# Mutating a minibinder against a Gluconobacter PARP-type domain-containing protein

The target was a PARP-type domain-containing protein from Gluconobacter.

Target sequence, possibly one domain of the protein: MGFYSEKLVTPRKRHLCDACLKFINPVETYLRAAGVSDGDFWSGAYHPDCREWEVKANREEHGYFSDDWTPLHELVTECDEVLNNAPKSVRDRFKPAGDPA

Starting minibinder, 93 residues: SPSLLIKFIISLAALNSPGNQGRIIELVRDMLKDENLKKMPKEAISVIEEMLADLEEAQKQGVSSKEFFEIVKKYAEELLLIVIDLIEEEENN

Predicted complex (target, then binder):
């Protein structure tokens, strides 16, 4: 059995989004999640849209009954097609700096 | 510090199998011993007290294992919200 809870918070400090590895700025609302999986406690900070897409991508890659989990930034490194239908905000976080619009 | 609550929640997850209802109830009772009460916020103590009452009633009523573990999950996830609050307090101070 695993346990999971999440809530939206407004930080006073910058945090790194665990899905895209880009900063969450102070005063932006972000998602903090925590859980116990496979006997291990974990906690992460996320842009809400990045986390939603990470969940969807893992369900398509591993299926609903799999315990496997791959962070979104790793999925994108392996196959950038995982972003094809993602919101523009999520896709933009994965563009290299300086790319033309 | 959220460390006692984290260890408790890990232990609840490890006992998720049929036949462990009594062991879970003992674990919950042990959290309410005096030595542990000093290490938790009052909100967490109240949640654990409710958890114990509900689990003892469920055992008395002979609920299915599925129903028993749904109660465990409800309270474990409520305690995780308290853990998130404690983490936020540490990171934002």

All structures and effects on binding described here were computed, not measured.

## Around target F3, V36 and the Y4–K7 stretch

The first variant was I10D/D85V. Binder I10, in helix 1, rested on target V36, and D85, in helix 5, formed a salt bridge with target K7. With these mutations, predicted binding came out about equal to that of the starting design, which was kept. D10 only grazed the target, and V85 lay against K7 without the charge pairing, so neither original contact seemed essential.

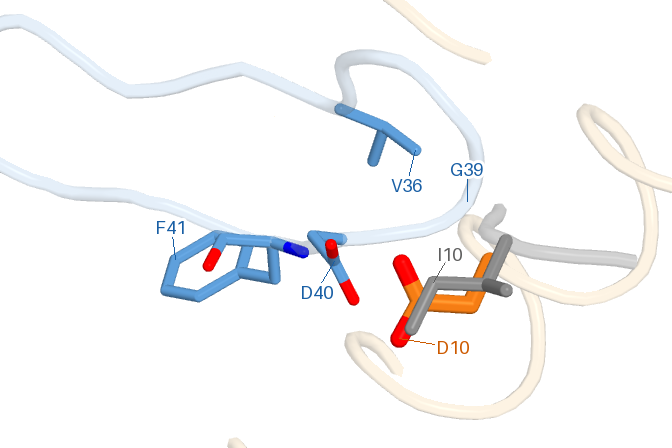
I10D beside target V36, G39, D40 and F41, with the old side chain gray, the new one orange and target residues blue. In every panel, a dashed line is a polar contact in that particular model; the discussion ignores those that don't recur across predictions.

In I9Q/E77Y, the original I9 touched target F3 and V36, while E77 lay against target F3 and Y4 and hydrogen-bonded to the Y4 backbone. The pair was expected to leave binding as it was, and was not adopted. Q9 made little contact and the bond to Y4 disappeared. Y77 kept both aromatic neighbors and its main-chain bond to target S5, which may have sufficed.

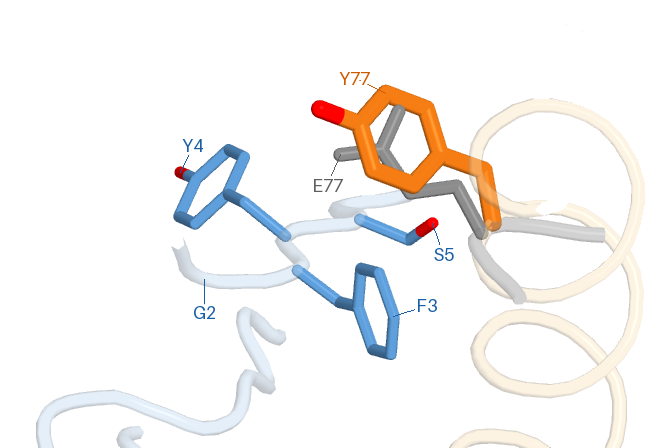
E77Y with target G2, F3, Y4 and S5.

A13T/L81Y enlarged two binder residues, A13 on target F3 and L81 on target S5. Modelled binding remained comparable, and the starting design stayed. T13 additionally reached target V36 and Y81 shifted to target K7, but binder E77 lost its bond to S5 and L80 left target A34. Gains and losses plausibly cancelled.

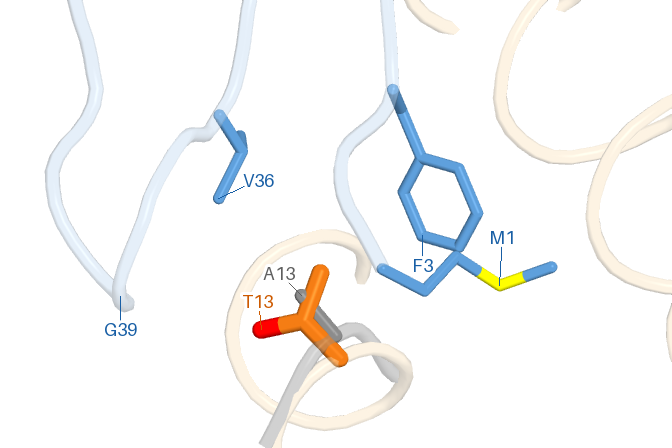
A13T with target M1, F3, V36 and G39.

E77M/I84V replaced the glutamate beside target F3 and Y4 and shortened I84, which sat among target S5, E6, K7, R32 and A34. According to the prediction, this variant bound worse than the starting design. M77 kept only the main-chain bond to S5, and V84 reached only K7 and R32. Thinner packing was the likely cause, though the blame could not be divided between the mutations.

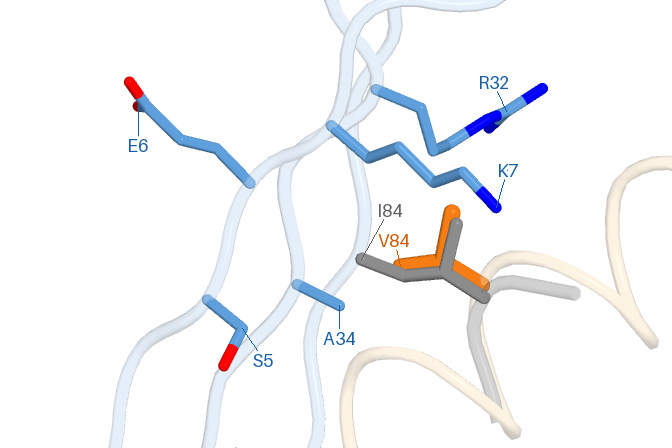
I84V with target S5, E6, K7, R32 and A34.

A13F/A76V put more bulk at two binder alanines that both touched target F3. Here computed binding stayed where it was, and neither mutation was retained. V76 still met F3, and F13 extended to target V36, D38 and G39, but binder I10, L12 and E77 each lost a contact. The added bulk apparently traded one set of contacts for another.

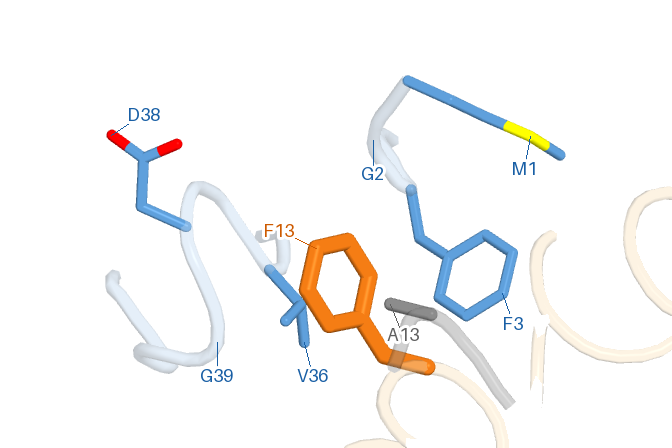
A13F with target F3, V36, D38 and G39 among its surroundings.

## The strand surface at target A34, G35 and F41, and its margins

Next came L80E/I84V. Binder L80 lay across target F3, Y4, S5, A34, G35 and F41, one helical turn from I84 and its patch around target K7 and R32. The complex was predicted to hold far less tightly than the starting one. E80 hydrogen-bonded to S5 but gave up Y4, A34 and F41, and V84 touched only R32. The new bonds probably could not repay the lost packing and the cost of burying a carboxylate.

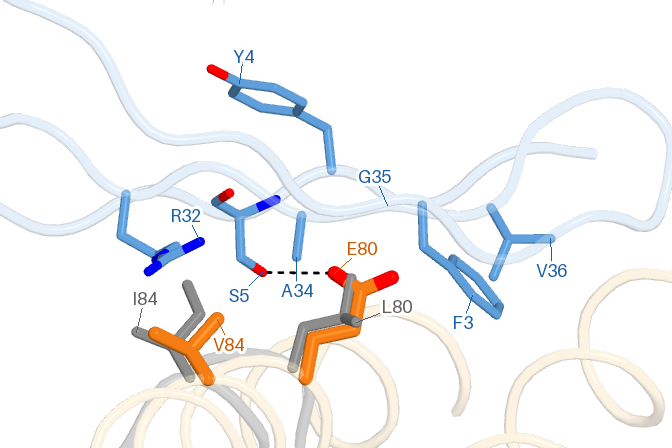
L80E and I84V with target F3, Y4, S5, R32, A34 and G35.

L80R/V83R changed the same leucine together with V83, which leaned on target F41. Predicted binding came out far weaker than for the starting design. The binder could not be placed reliably, so there were no new contacts to read. Presumably two long, charged side chains were a poor match for this largely nonpolar patch.

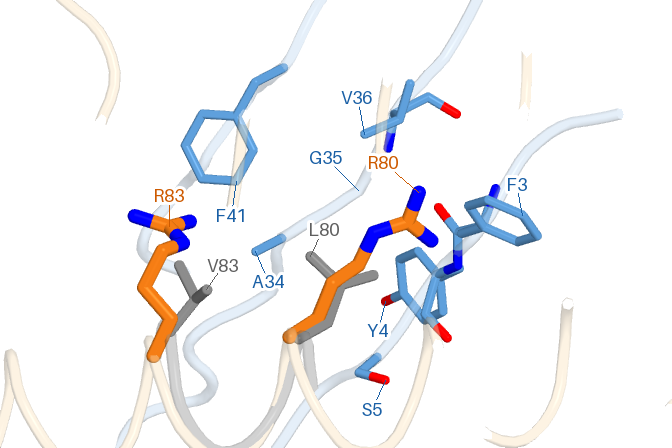
L80R and V83R, laid onto the earlier design's pose, with target F3, Y4, S5, A34, G35 and F41.

I10V/N16A trimmed binder I10, on target V36, and the loop residue N16, on target M1. This pair was expected to improve binding, and it became the best design so far and the parent of the next variants. V10 and A16 kept the same partners, while far away binder N92 gained a hydrogen bond to the backbone of target K13. The local contacts did not explain the gain, and neither mutation could be credited alone.

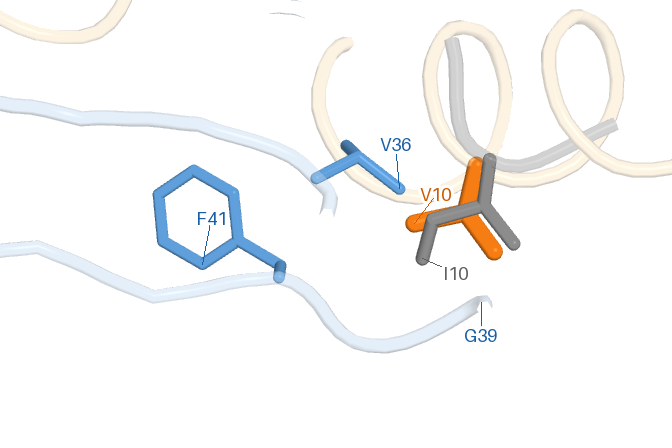
I10V with target V36, G39 and F41.

K73P/L80A altered K73, which touched target F3, and cut back the leucine spanning the target's strands. Modelled binding deteriorated sharply. P73 touched target M1 and F3, but A80 scarcely reached S5, and binder E77 lost its hold on target F3 and Y4. Alanine likely left a gap, and proline, which lacks a backbone amide hydrogen, may also have disturbed helix 5.

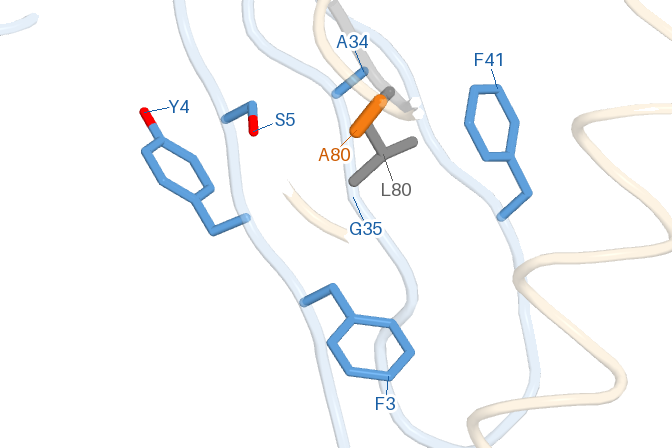
L80A with target F3, Y4, S5, A34, G35 and F41.

## Across the site, from target M1 to Y30 and R32

In V10L/E88D, the outgoing V10 touched target V36, while E88 contacted target V9, hydrogen-bonded to Y30 and paired with R32. The prediction had this variant binding much like the best design so far, which was retained. L10 added target D40 and F41, and the shorter D88 kept V9 and the Y30 bond but lost the salt bridge. Either that bridge mattered little or the extra packing offset it.

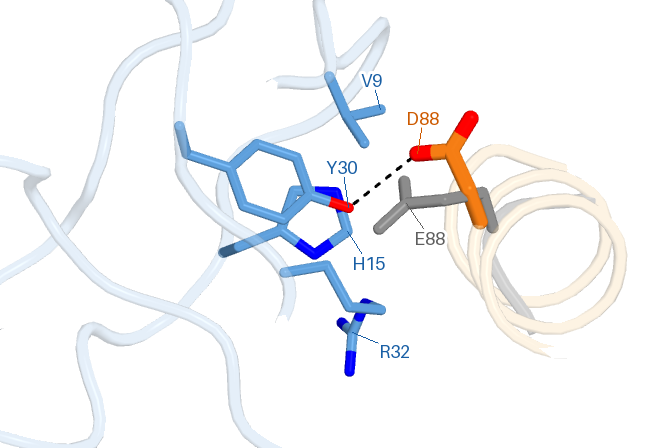
E88D with target V9, H15, Y30 and R32.

I9L/F69N changed I9, which now rested on target F3 alone, and F69, which only brushed target M1. For this pair, predicted binding stayed level, and it was not carried forward. L9 still met F3, and N69 settled against M1. One aliphatic side chain seemed as good as the other at position 9, and the ring at 69 looked dispensable.

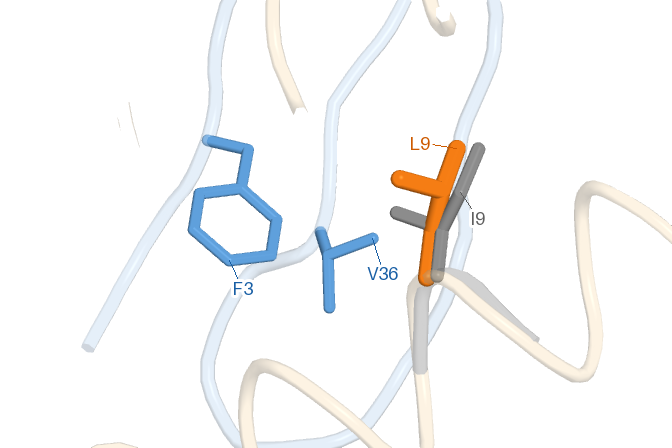
I9L with target F3 and V36.

E77R/E91I removed two binder acids. E77 lay along target F3, Y4 and S5, and E91 hydrogen-bonded to target H15 and formed a salt bridge with R32. The modelled complex bound far less tightly than the best design so far. No dependable arrangement emerged, so the cause remained uncertain. Making helix 5 more positive may have been unfavorable on a surface bearing target K7, R12 and R32.

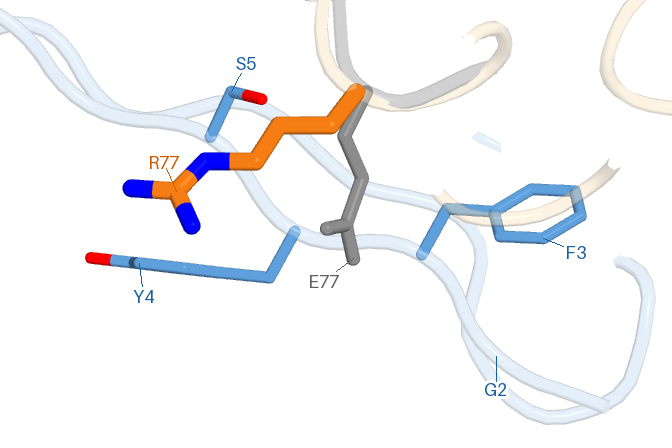
E77R, laid onto the earlier design's pose, with target G2, F3, Y4 and S5.

L12V/L80W shrank L12, on target F3, and enlarged L80, which reached from target F3 to F41. With these mutations, computed binding came out far weaker. The binder again had no trustworthy placement. Tryptophan may have been too large for the leucine's space, which would mean that hydrophobicity alone was not enough, although L12V could have contributed.

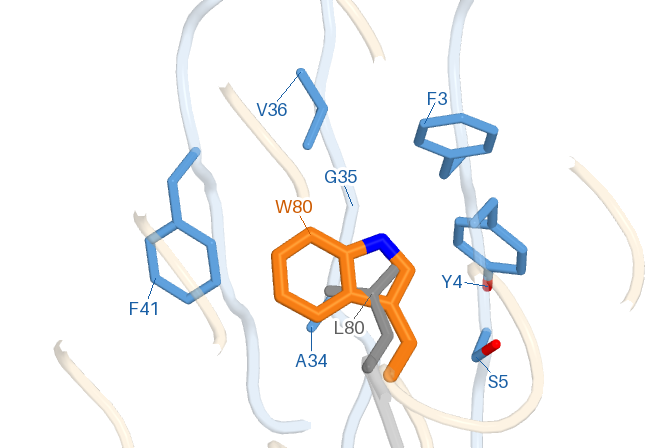
L80W with target F3, Y4, S5, A34, G35 and F41.

F69N/K73E revisited F69, at the fringe of target M1, and reversed the charge of K73, on target F3. It was expected to leave binding essentially unchanged, and was set aside. N69 touched M1 and E73 still touched F3, suggesting that this contact did not depend on charge. Binder E77 lost its contacts with target F3 and Y4 at no evident net cost.

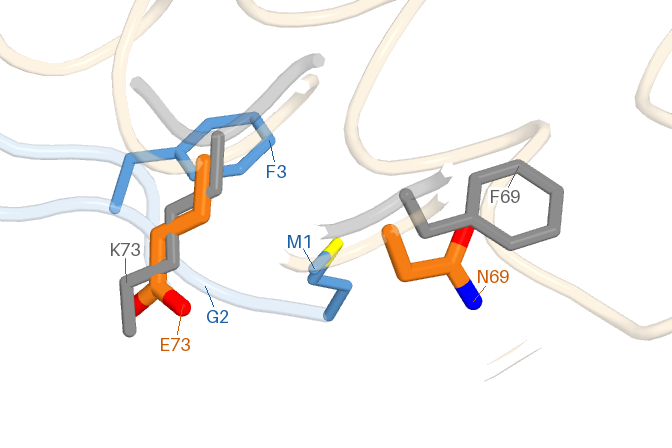
K73E and F69N with target M1, G2 and F3.

## The target's R12 loop and neighboring strands

S46K/N92D combined a mutation in helix 4, where S46 had no persistent target contact, with one near the end of helix 5. There N92 lay against target R12 and hydrogen-bonded to H15 and the backbones of R12 and K13. Predicted binding improved, and this became the best design so far, with both mutations carried forward.

D92 exchanged those hydrogen bonds for a salt bridge with R12, while binder E88 gained bonds to target H15 and the R12 backbone. K46 still made no lasting contact. Charge pairing at the basic loop was the more plausible explanation, but N92D was not tested alone.

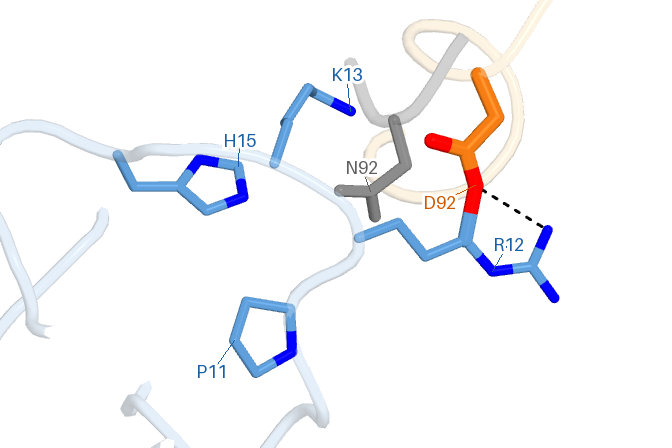
N92D with target P11, R12, K13 and H15.

I6L/V83F changed two binder residues that both rested on target F41. According to the prediction, it bound worse than the best design so far. Both new side chains still touched F41, but binder L80 lost target G35 and F41, and I84 lost target E6. The larger ring at 83 may have propped helix 5 away from the strands.

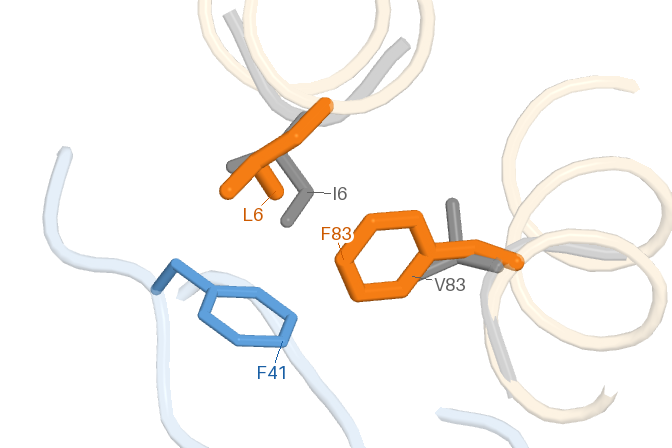
I6L and V83F with target F41.

In I84K/E88R, the original I84 touched target E6, K7, R32 and A34, and E88 engaged target V9, P11, R12, H15 and Y30. In this case, modelled binding got much worse. The prediction did not settle on a reliable complex. Repulsion was a reasonable inference, since both new positive charges would have faced basic target residues.

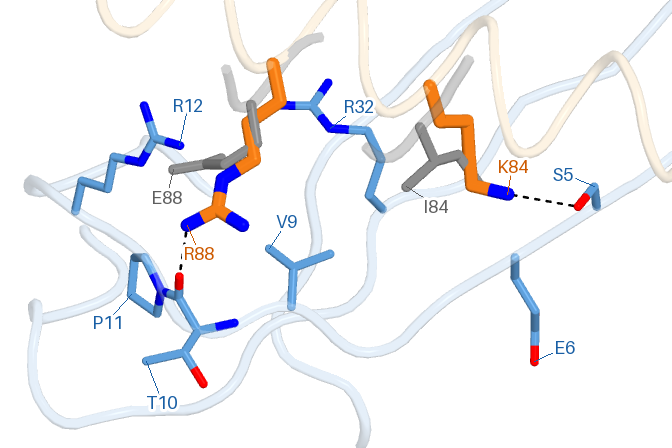
I84K and E88R with target S5, E6, V9, P11, R12 and R32.

I6W/I84D enlarged I6, on target F41, and put an acid in place of the isoleucine beside target K7 and R32. This complex was predicted to bind far less tightly than the best design so far. W6 kept F41, and D84 formed a salt bridge with R32 and a hydrogen bond to target S43, but no longer touched target E6 or K7. Binder E77 and E88 also lost their bonds to target S5 and R12, respectively. Even a complementary charge seemed unable to replace the isoleucine's packing, though the tryptophan may have shared the blame.

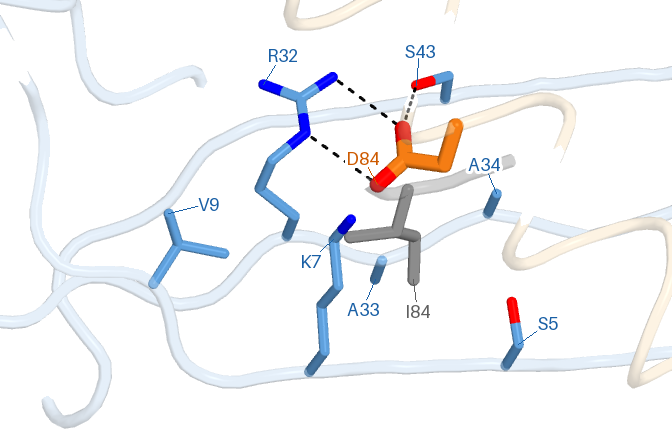
I84D with target S5, K7, R32, A34 and S43.

## The whole interface

The best design overall was I10V/N16A/S46K/N92D. It was predicted to bind far better than the starting design, and its interface was modelled with confidence.

Final sequence: SPSLLIKFIVSLAALASPGNQGRIIELVRDMLKDENLKKMPKEAIKVIEEMLADLEEAQKQGVSSKEFFEIVKKYAEELLLIVIDLIEEEEDN

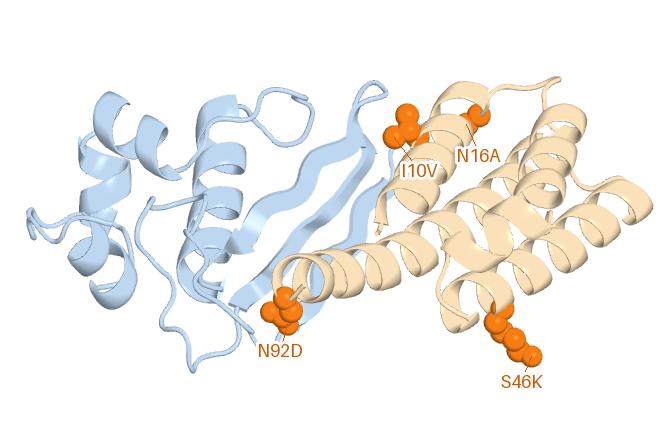
The final complex, with the target pale blue, the binder pale orange and side chains that differ from the start as orange spheres.

The predictions favored a helix laying medium-sized aliphatic side chains across the target's strands: binder L80 between target F3 and F41, I84 among target K7, R32 and A34, and the smaller V83 beside F41. Every variant that changed one of these lost predicted binding, although each carried a second mutation. Around them, binder I6, I9, L12, A13 and A76 covered target F3, V36 and F41, and E77 ran along target Y4 and S5. Binder positions 9, 10, 13 and 69 accepted varied side chains, and extra bulk at 10 or 13 brought no evident gain.

At the end of helix 5, the predictions favored acids, with binder E88 hydrogen-bonding to target H15, Y30 and the R12 backbone, and D92 pairing with R12. They argued against charge or a marked change of size at binder positions 80 and 84, a large residue at 83, proline within helix 5, and new positive charges facing this basic surface.